# Antibody Fv design against Acinetobacter single-stranded DNA-binding protein

The target is single-stranded DNA-binding protein from Acinetobacter.

Target sequence: MANLNRVTVMGVLGRDPETKQFPNGGSITTFSVATSEHWKDKTTGERKQATEWHRITTNNRLAEIASKYLKKGGKVYIEGSLRTRKWKDQSGSDREVTEIKADELQLL

Starting Fv, numbered sequentially along each chain: VH: QVQLQESGPGLVAPSQSLSITCTVSGFSITNAKMNWVRQPPGKGLEWLGMILFDGSTSYNSALKSRLSISKDNSKSQVFLKMNSLHTDDTARYYCARLGATGFNYWGQGTTLTVSS VL: DIVLTQSPASLSASVGETVTITCRASGNVYGSLAWYQQKQGKSPQLLVYYAEYLEDGVPSRFSGSGSGTQYSLKINSLQPDDFGSYYCQHNYGFLVTFGGGTKLEIK

Folding the sequences together gives this model.
Amino acid sequence: MANLNRVTVMGVLGRDPETKQFPNGGSITTFSVATSEHWKDKTTGERKQATEWHRITTNNRLAEIASKYLKKGGKVYIEGSLRTRKWKDQSGSDREVTEIKADELQLL
Amino acid sequence: QVQLQESGPGLVAPSQSLSITCTVSGFSITNAKMNWVRQPPGKGLEWLGMILFDGSTSYNSALKSRLSISKDNSKSQVFLKMNSLHTDDTARYYCARLGATGFNYWGQGTTLTVSS
Amino acid sequence: DIVLTQSPASLSASVGETVTITCRASGNVYGSLAWYQQKQGKSPQLLVYYAEYLEDGVPSRFSGSGSGTQYSLKINSLQPDDFGSYYCQHNYGFLVTFGGGTKLEIK
């Protein structure tokens, strides 16, 4: 096995998805999914929580499905791969974001 | 090349238990949504249950008390167990993968007859 | 559990006719509905997913539509190969239900 790039997340949308149509007829829908972990601090006994926000991109048919059926507070299951997108912002600073390019989506 | 192959006992007496194995090649079951579906002779499709990537399960509520689905990711196998069989459980049993587009991979199924 | 009610349960039609099969859900499935064709002795074959999208290789004379609790499969200009059984299916919330099926027979 030469390579593997695979991600599975299941969680809740924090905002409604945003969709962009391209001039060539394709589309992209983006949204964020929260996952939470809970544990007990070994030293203090205190209950702790951490939330991770995952940026999801969907293309074409999957983008249409996401745009049509997902909304803030909705629960979703996602499979895809990690992708890092890089650019320079208006101030000239280097920016990058790691996203999950989804190839499967399941409403919950 | 994707292949799902069910194997089971063929004939079982009432009140006994069923065990069927689905052996998978061509994709990894680790992250797949694997399912069992049955079809009694001359009748429609009936979903039995699903096992998710983390081993959690979802079952047909009418059958939940008698069903257990498990898997072995390293052997690429999915297992169905059903207890307290009766003649109404006579059917063809399929394993299937639920993907983004629905049930897009099915086995050929294995026939179970429950008879004394 | 969401129940899917298909109608009609059986249907006779001639080659060249257009038929519509309906699937009514007991609760909203939010478009998480698929259609399958099953020929005798064979495993089901996916035709339509997410209510309206054709699986690759499915002829364009098949079409799906609907939202909420009401869904339809339409087959334009029936061909001999289209006779068999048809099932709707939802998978909302990691629960799956099949409709009771529709047998499509040659008249």
């Amino acid at each position: 096995m030469a390579n593997l790039n695979r991600v599975t997340v299941m969680g809740v949308l924090g905002r409604d998805p945003e969709t962009k149509q391209f001039p060539n007829g394709g589309s992209i829908t983006t949204f964020s999914v929260a996952t939470s972990e809970h544990w007990k601090d070994k030293t203090t006994g205190e209950r702790k929580q951490a939330t991770e926000w995952h940026r999801i991109t969907t293309n074409n048919r999957l983008a249409e499905i996401a745009s049509k059926y997902l909304k803030k507070g909705g629960k979703v299951y996602i499979e895809g791969s990690l992708r890092t997108r890089k650019w320079k912002d208006q101030s000239g600073s280097d920016r990058e974001v790691t996203e999950i390019k989804a190839d499967e989506l399941q409403l919950l | 090349q994707v292949q799902l192959q069910e194997s089971g006992p063929g004939l079982v007496a009432p009140s006994q238990s069923l065990s069927i194995t689905c052996t998978v090649s061509g994709f990894s079951i680790t992250n797949a949504k694997m399912n069992w579906v049955r079809q009694p002779p001359g009748k429609g499709l009936e979903w039995l249950g699903m096992i998710l990537f983390d081993g959690s399960t979802s079952y047909n509520s009418a059958l939940k008390s008698r069903l257990s689905i498990s898997k072995d990711n390293s052997k690429s196998q999915v297992f169905l167990k059903m207890n307290s069989l009766h003649t109404d459980d006579t059917a063809r049993y399929y394993c299937a993968r639920l993907g983004a587009t629905g049930f897009n991979y099915w086995g050929q199924g294995t026939t179970l007859t429950v008879s004394s | 559990d969401i129940v899917l009610t298909q109608s009609p349960a059986s249907l006779s039609a001639s080659v060249g006719e257009t038929v519509t099969i309906t699937c009514r859900a007991s609760g909203n499935v939010y478009g998480s509905l698929a259609w399958y064709q099953q020929k005798q002795g064979k495993s089901p074959q996916l035709l339509v997913y997410y209510a309206e999208y054709l699986e690759d290789g499915v002829p364009s004379r098949f079409s799906g539509s609907g939202s909420g609790t009401q869904y339809s499969l339409k087959i334009n200009s029936l061909q001999p190969d289209d006779f068999g059984s048809y099932y709707c299916q939802h998978n909302y919330g990691f629960l799956v239900t099949f409709g009771g099926g529709t047998k499509l027979e040659i008249k």

All structures and binding effects here are computer predictions, not bench measurements.

## Candidate 1

VH K33→D comes out far behind the starting design in the prediction. The lysine forms a salt bridge with the target's E104, and with aspartate the model cannot place the Fv reliably. The likely cause is that an attraction becomes a repulsion, with the target's acidic E79 also nearby. The start remains the working design.

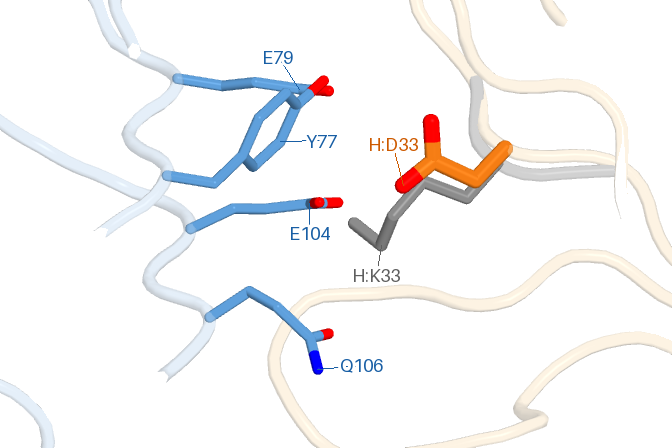
VH K33→D laid onto the earlier pose near the target's Y77, E79, E104 and Q106, with the old side chain gray, the new one orange and target residues blue. Each close-up shows one of several predicted models, with close polar atoms joined by dashes; a bond that most other predictions lack is treated as absent in the text.

## Candidate 2

For VL Y53→K/G93→K, the predicted effect is negative. VL Y53 hydrogen-bonds to E64 and rests against I65 on the target's helix, while VL G93 makes a backbone-to-backbone hydrogen bond with the target's L107. With two lysines, the binding position becomes uncertain. Losing the ring or crowding the backbone pairing could each be responsible, and neither swap is kept.

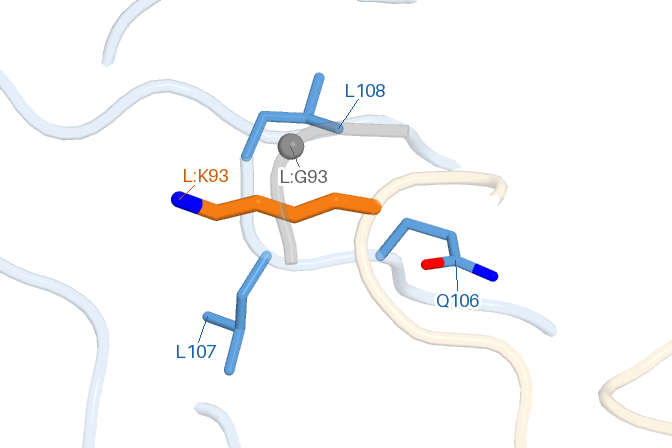
VL G93→K beside the target's Q106, L107 and L108.

## Candidate 3

VH K33→E with VL S32→A lands far behind in the prediction and is discarded. No dependable complex emerges. VL S32 only grazes the target's L107, so suspicion falls on VH 33, where an acid again replaces the partner of the target's E104. Glutamate's extra length does not appear to help.

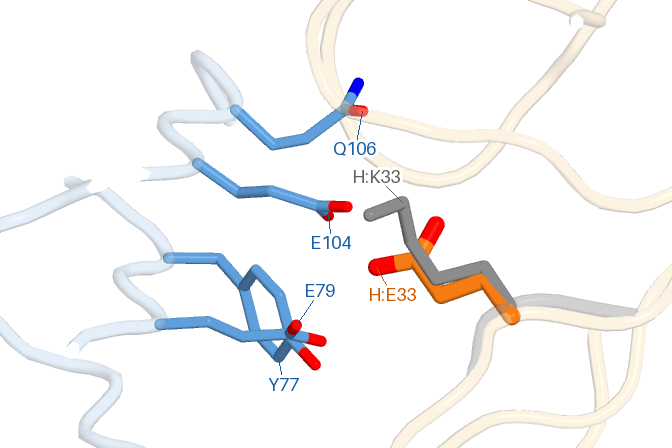
VH K33→E laid onto the earlier pose, with the target's Y77, E79, E104 and Q106.

## Candidate 4

VH N31→T with VL Y30→S/Y49→I/Y50→W comes out about level in the prediction. The first two positions touch the target only lightly, before and after. Isoleucine at framework position VL 49 gives up the hydrogen bond to the target's R61.

In CDR-L2, VL Y50 lies against the target's I65 and hydrogen-bonds to its L105 backbone. Tryptophan loses that bond but covers the target's I65, Y69, L105 and L107, so broader hydrophobic contact may offset the lost polar ones. The working design is unchanged.

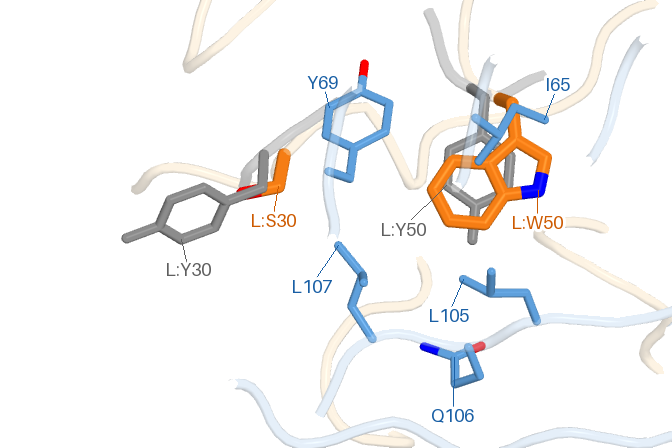
VL Y50→W/Y30→S with the target's I65, Y69, L105, Q106 and L107.

## Candidate 5

The predicted effect of VH I29→S is positive, and this becomes the working design. Neither residue at this CDR-H1 position has a lasting contact with the target. Elsewhere, VH K33 adds a salt bridge to the target's E79, the VH G99 backbone bonds to the target's Q106, and VL N91 now reaches Q106 by side chain instead of backbone. The smaller residue may let the loops settle differently, but that is an indirect explanation.

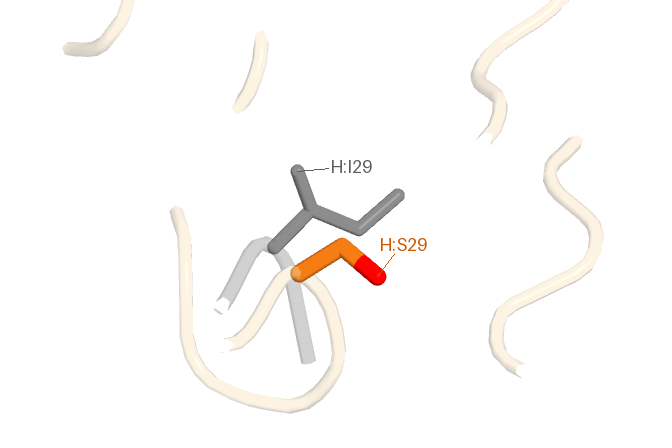
VH I29→S, with no target residue near enough to draw.

## Candidate 6

VL Y50→N puts the design far behind in the prediction, so tyrosine stays. Its ring covers the target's I65 and L107 while bonding to the L105 backbone, and with asparagine the model finds no convincing arrangement. Asparagine can hydrogen-bond, but it is short and polar. Since tryptophan was tolerated in candidate 4, this patch probably needs a large ring.

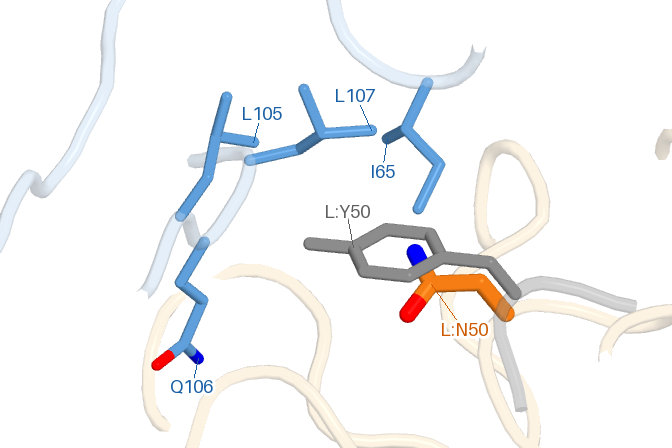
VL Y50→N near the target's I65, L105, Q106 and L107.

## Candidate 7

VH F53→G/A100→V with VL G31→K/F94→L has a strongly negative predicted effect and is dropped. Before the swaps, VH F53 sits against the target's T8 and Y77, VH A100 against its E104, and VL F94 against its Y77, Q106 and L108. VL G31 just brushes the target's Y69. Afterward, the placement is too uncertain to read contacts. Two rings leave the target's sheet while two small residues grow, so no single swap can be blamed.

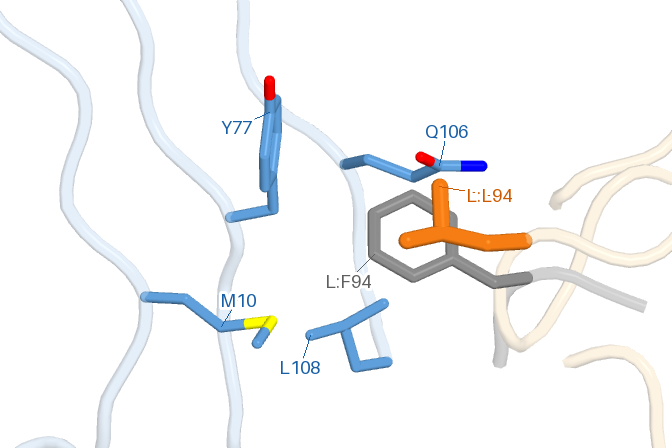
VL F94→L with the target's M10, Y77, Q106 and L108.

## Candidate 8

In the prediction, VL Y50→F/Y53→M comes out behind. Phenylalanine at VL 50 contacts the target's I65, Y69 and L107 but has no hydroxyl for the L105 backbone. Methionine at VL 53 touches the target's E64, losing tyrosine's hydrogen bond to it and the contact with R61 and I65.

VH K33 also loses both salt bridges, although VL D56 gains one to the target's R61. The tyrosines may help position the whole Fv, and both are retained.

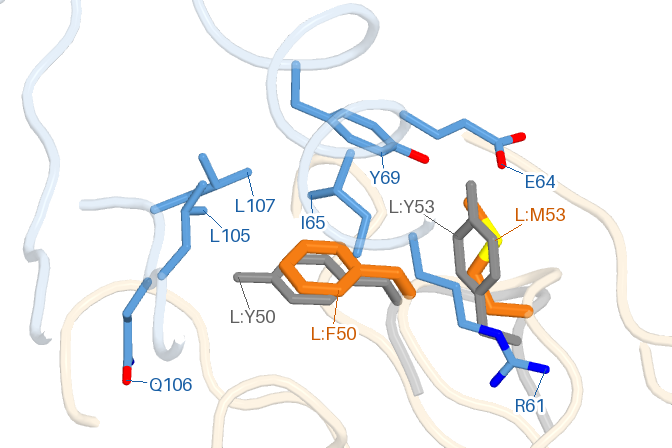
VL Y50→F/Y53→M with the target's R61, E64, I65, Y69, L105, Q106 and L107.

## Candidate 9

With VH K33→M/A100→K and VL Y30→L/G93→Y, the predicted effect is strongly negative. The model no longer settles on a binding mode. Methionine could imitate the way VH K33 lies against the target's Y77 and Q106, but not its salt bridges to E79 and E104. Bulk also arrives at VH 100, next to the target's E104, and at VL 93, paired with its L107. VL Y30 has only marginal contacts to lose. With several plausible causes, all four swaps are left out.

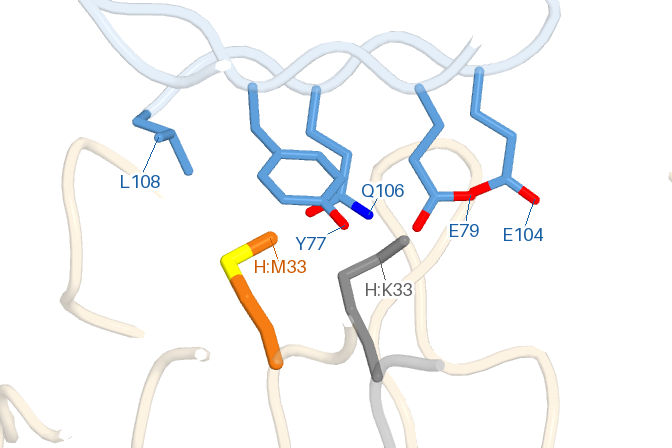
VH K33→M among the target's Y77, E79, E104, Q106 and L108.

## Candidate 10

VH S56→R/G102→N comes out ahead in the prediction, and both swaps enter the working design. Neither original residue has a persistent target contact. VH R56 now skims the target's M10, while VH N102 in CDR-H3 bonds to the target's D103 backbone and uses its own backbone to bond to E104.

VH R97 takes over the salt bridge to the target's E79 from VH K33, which gains a hydrogen bond to the target's Q106. A better fit of CDR-H3 along this strand may explain the gain, though the swaps are not tested separately.

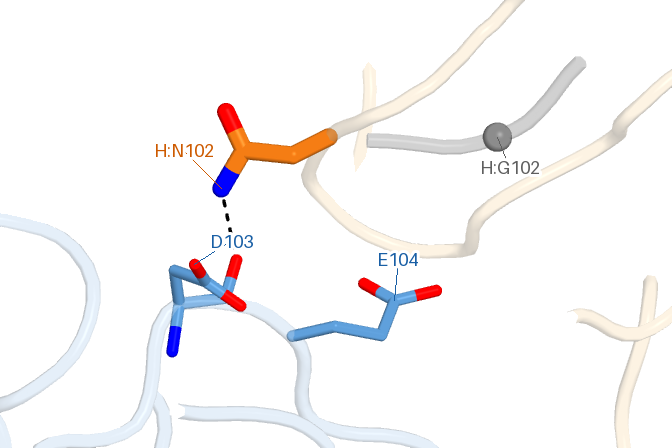
VH G102→N by the target's D103 and E104, with the old binder laid onto the new pose.

## Candidate 11

VH A32→R/N102→G/F103→R with VL N91→H has a positive predicted effect and becomes the working design. The contacts do not explain why. Restoring glycine at VH 102 removes the asparagine's hydrogen bonds, so those are evidently dispensable here. VH F103 lay against the target's D103 and E104, whereas arginine only grazes D103. VH R32 sits near the target's like-charged R6, and VL H91 simply keeps the backbone bond to the target's Q106.

Extra positive charge may suit this acidic region, but neither new arginine forms a salt bridge.

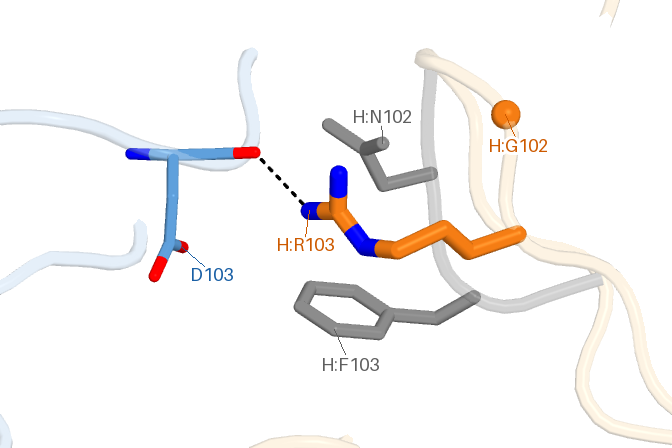
VH F103→R/N102→G near the target's D103, with the old binder laid onto the new pose.

## Candidate 12

VL Y49→G falls behind in the prediction and is not kept. The hydrogen bond to the target's R61 disappears, and glycine offers no replacement. CDR-H3 contacts also change: VH T101 picks up the target's I65 but loses its bond to the D103 backbone, and VH A100 loses contacts with the target's E104 and Q106. Isoleucine also lacked the R61 bond in the level candidate 4, so the missing bulk may matter more than the missing hydroxyl.

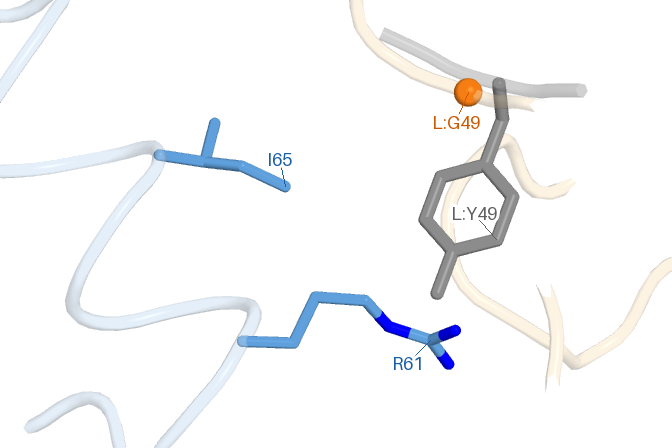
VL Y49→G near the target's R61 and I65.

## Candidate 13

The predicted effect is negative for VL S32→V/Y49→W/Y50→W/L54→A, so the working design stands. VL V32 still brushes the target's L107, and VL A54 retains the backbone bond to its R61. The tryptophans make broad contact with the target, VL W49 with R61 and I65, and VL W50 with I65, Y69, L105 and L107. However, the tyrosines' hydrogen bonds are gone.

VL E52 also loses its salt bridge to the target's K68, and CDR-L3 loses contacts with the target's Q106 and L108. VL W50 was tolerated beside isoleucine, so two adjacent tryptophans may be too bulky.

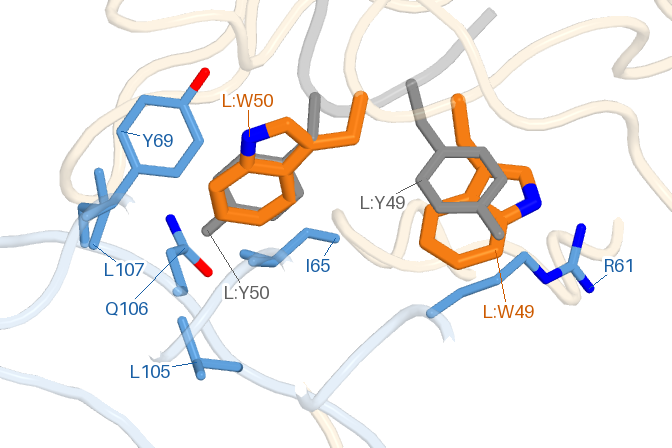
VL Y50→W/Y49→W with the target's R61, I65, Y69, L105, Q106 and L107.

## Candidate 14

VH F53→S with VL L54→I makes essentially no predicted difference and is not adopted. Serine only grazes the target's T8 and Y77, where phenylalanine rested on T8, and VH N31 gains contact with the target's R6. The ring at VH 53 therefore looks optional in this design. VL I54 keeps the bond to the target's R61, as expected for an interaction made by the backbone.

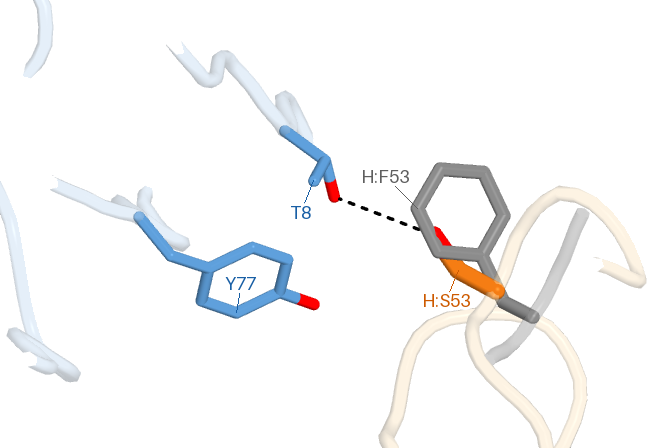
VH F53→S beside the target's T8 and Y77.

## Candidate 15

VH R103→F with VL F94→N comes out far behind in the prediction and is set aside. The Fv shifts, and neither new residue holds a contact. VL F94 had covered the target's M10, Y77, Q106 and L108, a largely hydrophobic surface poorly suited to a small amide. VH R103 had only a light touch on the target's D103. Earlier working designs managed with VH F103, making the loss of VL F94 the likelier main cause.

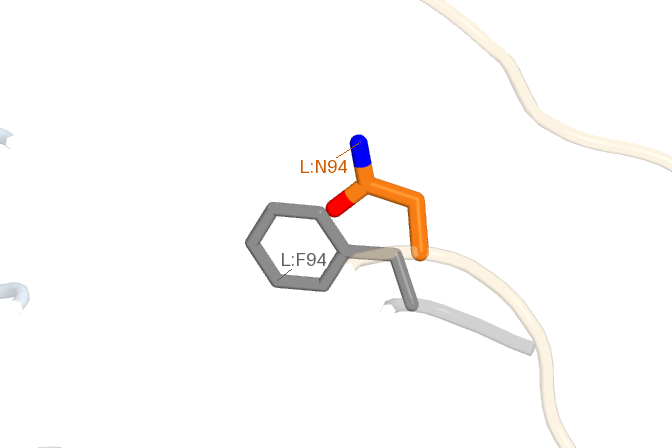
VL F94→N, with the old binder laid onto the new pose and no target residue near enough to draw.

## Candidate 16

For VH K33→R/F53→L with VL Y50→L/Y92→H, the predicted effect is strongly negative, and none is kept. VH R33 preserves lysine's contacts and adds a salt bridge to the target's E79, while VH L53 still meets its T8.

The VL swaps lose more. VL L50 keeps only the target's I65, giving up Y69, L107 and the bonds to the L105 and L107 backbone. VL H92 still touches the target's L108 but loses L107 and the bond to the L108 backbone. VH T101 also loses its bonds to the target's D103 and E104. These losses plausibly outweigh the extra salt bridge, though arginine's own effect is unresolved.

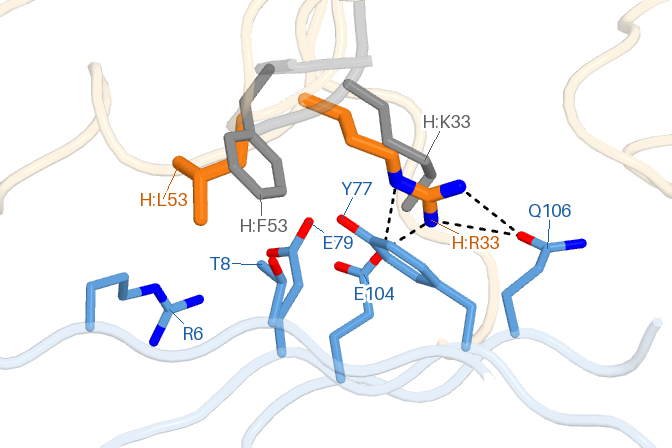
VH K33→R/F53→L with the target's R6, T8, Y77, E79, E104 and Q106.

## What the target wants

The best design is candidate 11, which carries VH I29→S/A32→R/S56→R/F103→R and VL N91→H. It comes out far ahead of the start in the prediction, with a confidently modelled interface.

Final Fv: VH: QVQLQESGPGLVAPSQSLSITCTVSGFSSTNRKMNWVRQPPGKGLEWLGMILFDGRTSYNSALKSRLSISKDNSKSQVFLKMNSLHTDDTARYYCARLGATGRNYWGQGTTLTVSS VL: DIVLTQSPASLSASVGETVTITCRASGNVYGSLAWYQQKQGKSPQLLVYYAEYLEDGVPSRFSGSGSGTQYSLKINSLQPDDFGSYYCQHHYGFLVTFGGGTKLEIK

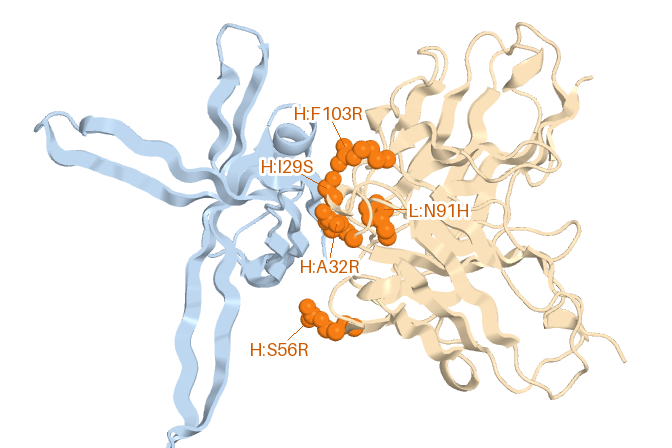
The whole final complex, with the target pale blue, the binder pale orange and side chains that differ from the start as orange spheres.

The predictions favor positive charge facing the target's acidic strand residues, with VH K33 pairing with E104 and VH R97 with E79. Next to them, VH A100 and T101 supply hydrogen bonds along the target's D103 and E104.

They also favor aromatic VL side chains on the hydrophobic surfaces. VL Y50 covers the target's I65, Y69 and L107 while bonding to its backbone. VL Y92 and F94 cover the region around the target's L108, and VL G93 between them pairs with the L107 backbone. Along the target's helix, VL Y49, Y53 and E52 meet R61, E64 and K68, respectively.

The clearest things to avoid are an acid at VH 33, a small polar residue at VL 50 and glycine at VL 49. Combined swaps also argue against shrinking VL F94 or Y92, replacing VL Y53, or enlarging VL G93. VH 53 and VL 54 look more forgiving. The predicted gains come from swaps around these anchors, including one at VH 29 that makes no lasting contact with the target.